Reading a modelled interface: a three-helix minibinder against a VOC domain-containing protein

The target is a VOC domain-containing protein from Actinoplanes sp. TBRC 11911, possibly one domain of a longer chain.
Target sequence: MQILRTLVRIVVDSLDDSLPLFEDLTDTTGIRFPYREWQIGIAQDFLLVQIPAGTGPAWVIQALCVVDELSETLQTLTDGGAEILRGPTDVPSGRNIIARHSDGMVIEYLLPNADMAKLLQTAG
Starting binder, 92 residues: QDEEELYELFFSFLYLFALFFKEKYKARRRRGRGPGRREIMREARKLFNRMFERWARAHGDDEEYRERLERLKERFKKEFLESFEVFFERDQ

Folding the sequences together gives this model.
């Protein structure tokens, strides 16, 4: 089992204020797009989420790890004392496990399907 | 509620797609002209249809789950296709 990529999700008050810093740190031009009532900014492996005041998800994923295998990932998580919140289950990007670690972090572990794996190849 | 979970799972896919598709599009631009807006949107609709069908089929024996996916299909499609508008606004 190997983690191939880690994407960090950061909740911010304002993308206009926050995204330029991460663009500078990563030396990239980021992207922005809406999702529901959120505004999303991406710079390299940083995913910035601007959420309207007074609204929040009941359940916040703080990172997404792309993995090459799920059975060993699941075993490692449970041996380490993580709580499996969901999965393994099929999602548009492949199969995933969502786990709450003992530190309180909620992390998504994704085994990509063929379509997503092709995208990962072209990104590299 | 149950729909919030589906939104979260779809969101996790959406930002992976936006990240990696942007990198592919940028690479094409450096080497020559990339596809136009009409072609990009055609590819996007085709990809969405394939992914949604695969997702629904994977849950084919869970009728309640399938019904929830079908209720959200047009909303997810709209949100997916809107994520491509960034490629045209930033490139003007």
């Amino acid at each position: 089992m190997q983690i191939l990529r880690t994407l960090v999700r950061i909740v911010v008050d304002s993308l206009d204020d926050s995204l330029p810093l991460f663009e500078d740190l990563t030396d990239t031009t980021g992207i922005r797009f809406p999702y529901r009532e959120w505004q999303i900014g991406i710079a390299q492996d940083f995913l910035l989420v601007q959420i309207p005041a007074g609204t929040g998800p009941a359940w916040v994923i703080q990172a997404l790890c792309v993995v090459d295998e799920l059975s060993e990932t699941l075993q490692t998580l449970t041996d380490g004392g993580a709580e499996i919140l969901r999965g393994p289950t099929d999602v548009p990007s492949g199969r995933n496990i969502i786990a709450r670690h003992s530190d309180g972090m909620v992390i998504e572990y994704l085994l990509p399907n063929a379509d997503m794996a092709k995208l990962l190849q072209t990104a590299g | 509620q149950d729909e919030e979970e589906l939104y979260e799972l779809f969101f996790s896919f959406l930002y992976l797609f936006a990240l990696f598709f942007k990198e592919k599009y940028k690479a094409r631009r450096r080497r020559g002209r990339g596809p136009g807006r009409r072609e990009i949107m055609r590819e996007a609709r085709k990809l969405f249809n394939r992914m949604f069908e695969r997702w629904a089929r994977a849950h084919g024996d869970d009728e309640e789950y399938r019904e929830r996916l079908e209720r959200l299909k047009e909303r997810f499609k709209k949100e997916f296709l809107e994520s491509f508008e960034v490629f045209f606004e930033r490139d003007q």

Everything here, structures and outcomes alike, is computed; no assay has tested any of it.

The modelled site on the target has three parts. Its strands offer a greasy surface (L7, I40, I42, L47, L64) beside two aromatics, F33 and Y35, with the positive residues R9, R36 and R86 close by. A loop contributes P92 and S93, next to D90 and V91. A helix adds D115, M116, L119 and L120, leading to T122 and A123.

The binder's helix 1 lies across most of this. Its F11 and Y15 sit on the strands, F13 meets P92, S93 and M116, and F20 reaches L119 and L120. On helix 2, R50 and R54 pair with the target's D115, while helix 3 places E79 and S83 near Y35 and F33.

Each mutant below is compared with the baseline, the best-ranked design so far. Try answering each question before reading on.

1. Q: Is the A58K/V86R mutant a stronger binder than the baseline, here the starting design?
A: Yes, it is predicted to be stronger, and both substitutions carry forward. On helix 2, A58 only rests against the target's D90, whereas K58 forms a salt bridge with it. On helix 3, R86 finds no lasting partner on the target. The binder's E5 loses its salt bridge with the target's own R86, so the gain comes at a cost. Opposite charges meeting at D90 probably help, though the pair is never separated.

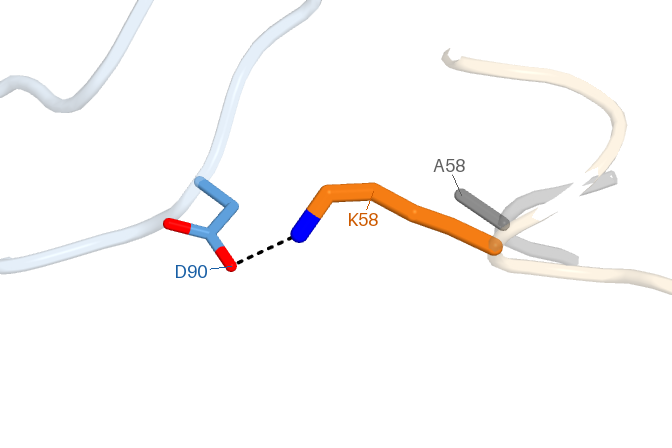
A58K beside the target's D90, with the old binder laid onto the new pose: old side chain gray, new one orange, target blue. Only one of the repeated predictions is pictured each time, with dashes for its possible hydrogen bonds; the discussion ignores those that don't recur across predictions.

2. Q: Characterise the effect of A18P/F21Y, both on helix 1, on binding to the target.
A: Unfavourable: predicted binding suffers, and the baseline stays. The local contacts hardly look worse. P18 packs on I31, and Y21 keeps F21's place on L119, though the neighbouring K22 lets go of I31. A likely reason is that proline fits poorly inside a helix, but the two substitutions are not tested apart.

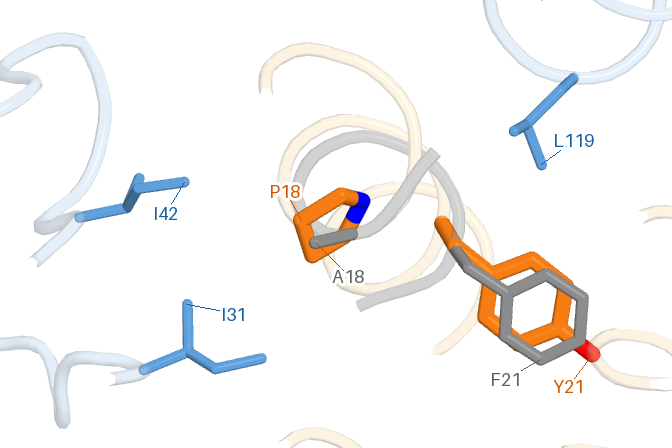
A18P and F21Y, drawn with the target's I31, I42 and L119.

3. Q: Evaluate the effect of A27Q/F80I on the affinity of the binder for the target.
A: Predicted affinity decreases, so neither substitution is kept. On helix 3, F80 packs on the target's F33; I80 makes no lasting contact. At the end of helix 1, Q27 also finds nothing to hold. The whole binder shifts, and Y7 loses its backbone H-bond to Y35. Losing an aromatic partner for F33 may matter, but the shared test leaves this open.

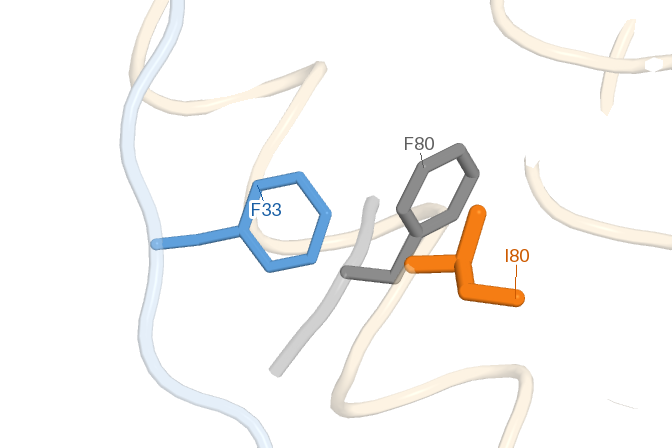
F80I, drawn with the target's F33.

4. Q: Is R90K, near the end of helix 3, a gain-of-affinity substitution?
A: No, predicted affinity is unchanged, and the baseline keeps R90. The arginine side chain forms an H-bond to the backbone of G30 in a target loop, and K90 makes no steady contact at all. Since the ranking hardly moves, that H-bond probably contributes little.

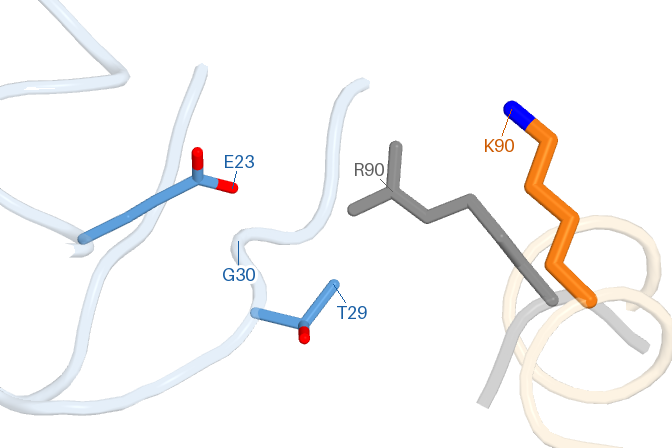
R90K, drawn with the target's E23, T29 and G30.

5. Q: Compare the L14E/F76A mutant with the baseline: which is predicted to bind the target more tightly?
A: The baseline does, and it stands. L14 on helix 1 and F76 on helix 3 both pack on the target's Y35. E14 comes only loosely near F33, and A76 touches nothing steadily. A new salt bridge between the binder's E3 and the target's R36 does not make up the difference. Swapping greasy bulk for a charge and a small side chain plausibly weakens the grip on Y35, with the blame unassigned between them.

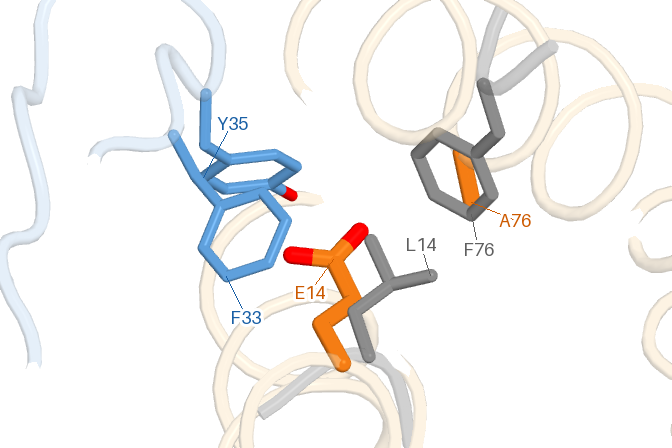
L14E and F76A, drawn with the target's F33 and Y35.

6. Q: Is the L16T/F20L mutant a stronger binder than the baseline?
A: No, it is predicted to be weaker, and the baseline is unchanged. The contacts do not show why. T16 still packs on L64 and M116, and L20 still packs on L119 and L120, even adding M116. Nearby, S12 trades its H-bond to S93 for one to E108. Both new side chains are smaller, so they may simply fill the greasy surface less well.

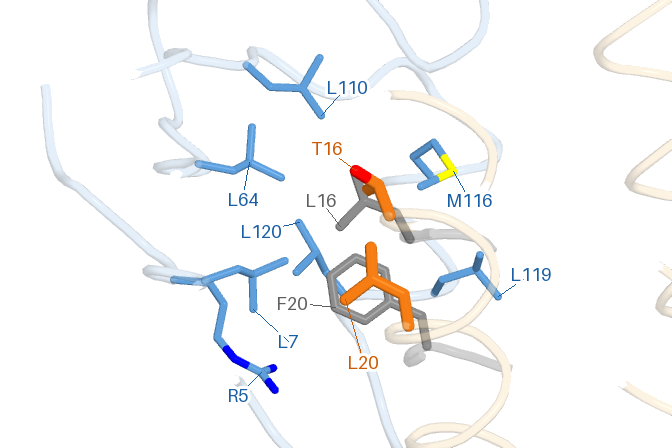
L16T and F20L, drawn with the target's R5, L7, L64, L110, M116, L119 and L120.

7. Q: Characterise the effect of F13L, a single substitution on helix 1, on binding to the target.
A: Unfavourable: binding is predicted to suffer, and F13 stays. The phenylalanine packs on M116, while L13 makes only marginal contact with M116 and S93. Elsewhere, Y7 loses its backbone H-bond to Y35 and F11 lets go of Y35 and I40. New contacts from Y15 to Q44 and D45 do not compensate. The smaller, non-aromatic side chain probably fills this spot less well.

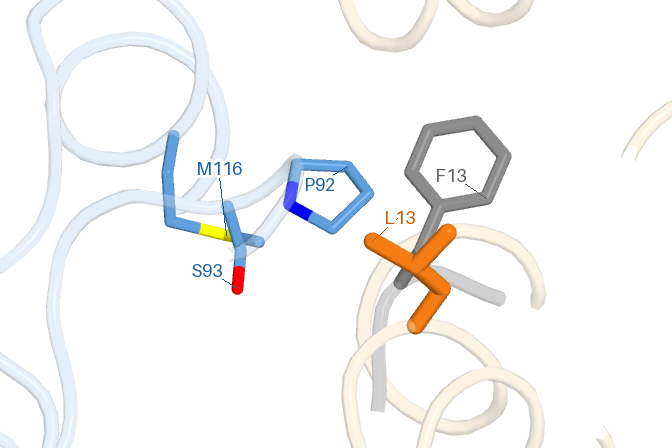
F13L, drawn with the target's P92, S93 and M116.

8. Q: Evaluate the effect of K24I/A27K, both near the end of helix 1, on the affinity of the binder for the target.
A: Predicted affinity increases, and both substitutions join the baseline. K24 has only glancing contact with L119 and T122; I24 packs on both and on A123. A27 is equally marginal, and K27 forms H-bonds to the backbone of T122 and G124. It seems that a greasy side chain suits the greasy spot and a polar one suits the exposed backbone, though the two arrive together.

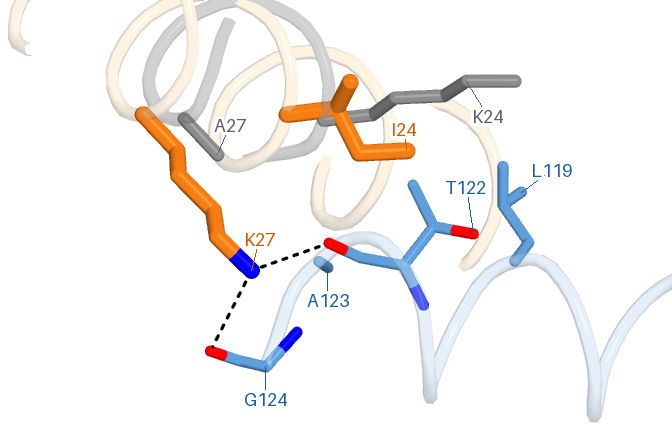
K24I and A27K, drawn with the target's L119, T122, A123 and G124.

9. Q: Is Y7E/E23D, with one change towards each end of helix 1, a gain-of-affinity pair?
A: No, it is predicted to reduce affinity, and the baseline holds. Y7 packs on Y35 and R36 while its backbone H-bonds to Y35. With E7 the packing becomes marginal and the backbone H-bond disappears. Farther along, E23 pairs with the target's R5, but the shorter D23 rests on T122 and A123 instead. Losing both an aromatic contact and a salt bridge plausibly explains the drop, in shares that cannot be told.

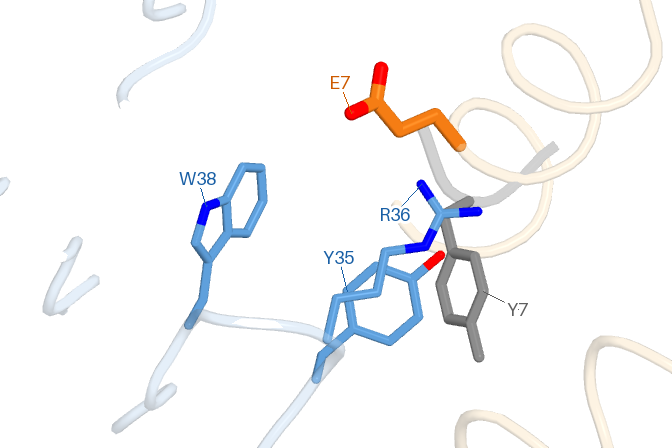
Y7E, drawn with the target's Y35, R36 and W38.

10. Q: Compare the E8N/F80I mutant with the baseline: which is predicted to bind the target more tightly?
A: The baseline does, by a wide margin, and it is kept. On helix 1, E8 has only weak contact with Y35 and I61, and N8 has only weak contact with the target's R86. On helix 3, I80 again loses F80's packing on F33, and again the binder shifts. F10 leaves P92 and F13 leaves M116. The missing aromatic at position 80 may contribute, but E8N is present too.

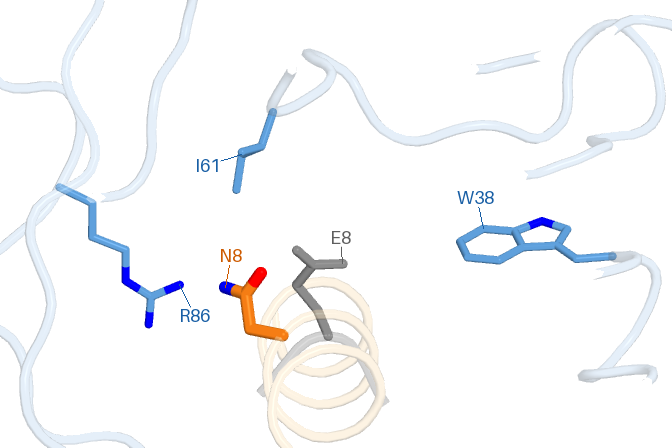
E8N, drawn with the target's W38, I61 and R86.

11. Q: Is the Y7F mutant, which differs by a single hydroxyl, a stronger binder than the baseline?
A: No, it is predicted to be weaker, and Y7 remains. F7 still packs on Y35 and now reaches W38, but it leaves R36, and the backbone H-bond to Y35 is gone. That H-bond belongs to the binder's backbone, not to the lost hydroxyl. The tyrosine's polar group may nonetheless help hold this end of the helix in place.

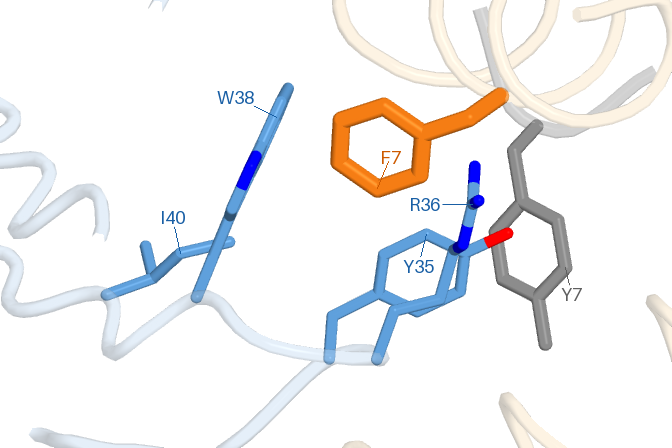
Y7F, drawn with the target's Y35, R36, W38 and I40.

12. Q: Characterise the effect of F10I/F80Y on binding to the target.
A: Strongly unfavourable: predicted binding suffers badly, and neither substitution is adopted. On helix 1, F10 packs on P92, and I10 has only slight contact there. On helix 3, Y80 keeps the packing on F33, although F87 nearby loses G30. The contacts point towards the lost aromatic at position 10, but the pair is not split.

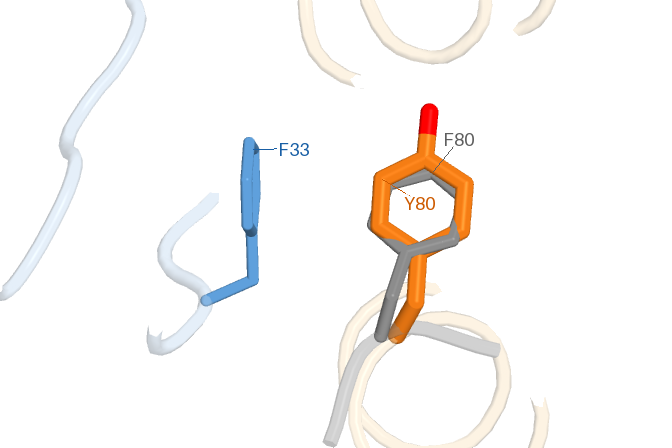
F80Y, drawn with the target's F33.

13. Q: Evaluate the effect of L14W/I24V on the affinity of the binder for the target.
A: Predicted affinity decreases sharply, and the baseline keeps L14 and I24. W14 still packs on Y35, so the contacts show no loss there. V24, one carbon shorter than I24, keeps T122 but drops L119 and A123. Tryptophan may be too bulky for the space leucine fills, yet the contacts do not settle which change does the harm.

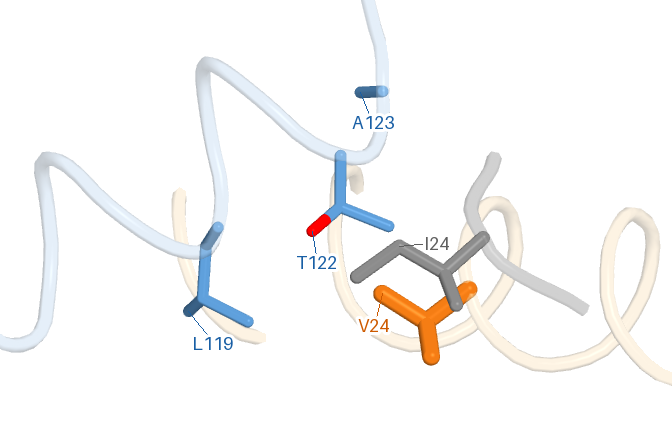
I24V, drawn with the target's L119, T122 and A123.

14. Q: Is L9S/R90L a gain-of-affinity pair?
A: No, predicted affinity is unchanged, and the baseline stands. On helix 1, L9 packs on V91 and P92, and S9 scarcely reaches them. On helix 3, L90 loses even the weak contact R90 has with T29 and G30. Meanwhile E8 gains a backbone H-bond to Y35, which may offset some of the loss.

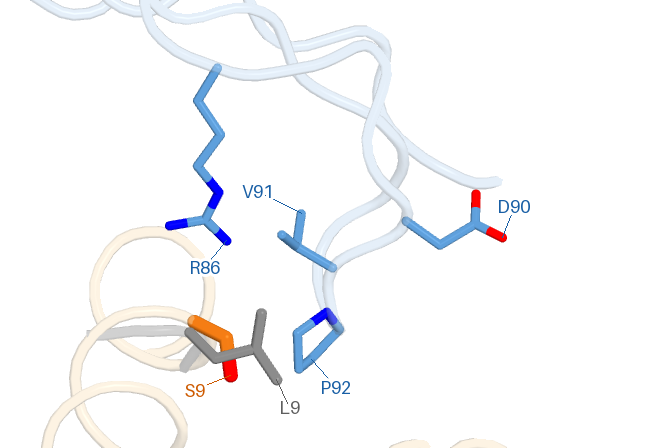
L9S, drawn with the target's R86, D90, V91 and P92.

15. Q: Compare the F10Y/F20E mutant with the baseline: which is predicted to bind the target more tightly?
A: The baseline does, by far, and it is retained. The model no longer places this mutant reliably on the target, so its new contacts cannot be read. In the baseline, F10 packs on P92, and F20 sits among M116, L119, L120 and A123. A negative charge in that greasy patch is a plausible cause, though F10Y is not cleared.

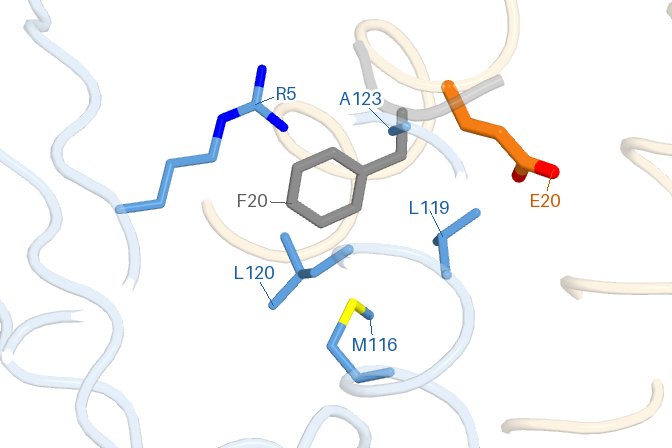
F20E, drawn with the target's R5, M116, L119, L120 and A123.

16. Q: Is the S12L mutant, changed only on helix 1, a stronger binder than the baseline?
A: No, it is predicted to be far weaker, and S12 stays. The serine H-bonds to S93. L12 gives that up and packs on L64 and L110, while I24 loses L119. More greasy contact does not rescue the design, perhaps because this spot has room only for a small polar side chain.

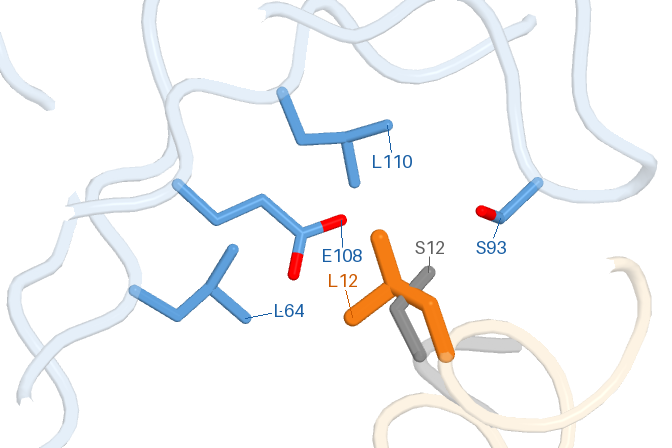
S12L, drawn with the target's L64, S93, E108 and L110.

17. Q: Characterise the effect of Y15V, a single substitution in the middle of helix 1, on binding to the target.
A: Favourable: binding is predicted to improve, and V15 joins the baseline. Y15 packs on L7, L47 and L64, whereas V15 packs on I42 and L47. Around it, F13 gains P92, L14 gains F33, and E8 gains a backbone H-bond to Y35. The smaller side chain may let its neighbours settle closer.

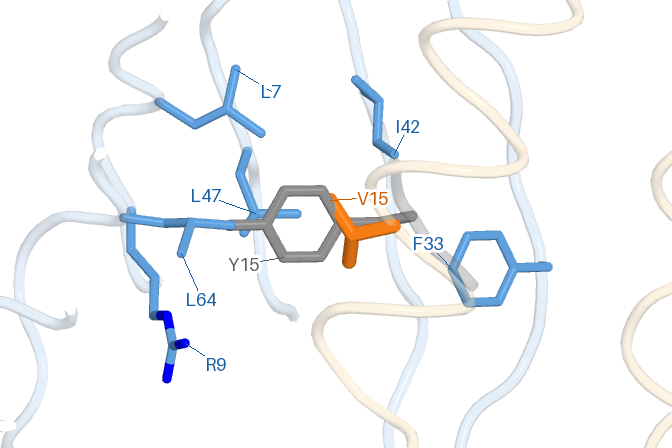
Y15V, drawn with the target's L7, R9, F33, I42, L47 and L64.

The overall best is this last mutant, which carries A58K, V86R, K24I, A27K and Y15V. It is predicted to bind far better than the starting design.
Final binder: QDEEELYELFFSFLVLFALFFKEIYKKRRRRGRGPGRREIMREARKLFNRMFERWARKHGDDEEYRERLERLKERFKKEFLESFERFFERDQ

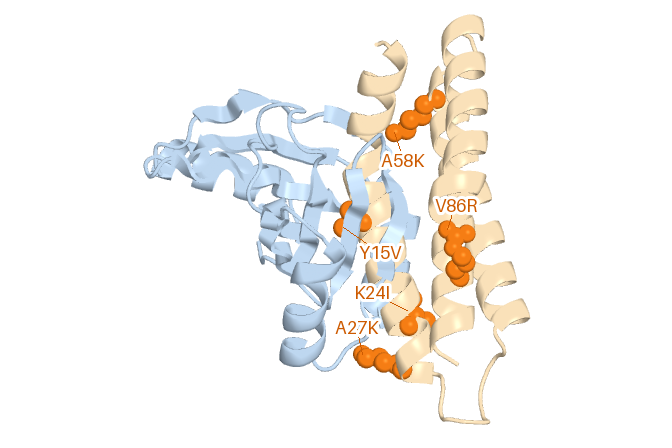
The whole final complex, target pale blue and binder pale orange, with the side chains that differ from the start as orange spheres.

What does this target want from a binder? The predictions favor a mostly greasy helix 1 with a few polar residues in set places. The firmest lessons come from substitutions tested alone. Position 7 favors tyrosine beside Y35 and R36, position 12 a small polar serine near S93, position 13 phenylalanine against M116 and P92, and position 15 valine rather than tyrosine over I42 and L47.

Other lessons rest on pairs and stay tentative. Phenylalanine looks preferred at 10 against P92, at 20 against M116 and L119, and at 80 against F33. Leucine looks preferred at 14, beside F33 and Y35. Isoleucine at 24 and lysine at 27 suit the end of the target's helix, and lysine at 58 suits D90. Position 90 appears tolerant, and position 9 may be too.

The predictions advise against placing a charge in the greasy patches, trimming the phenylalanines that fill them, putting proline within helix 1, or assuming that extra greasy contact always helps.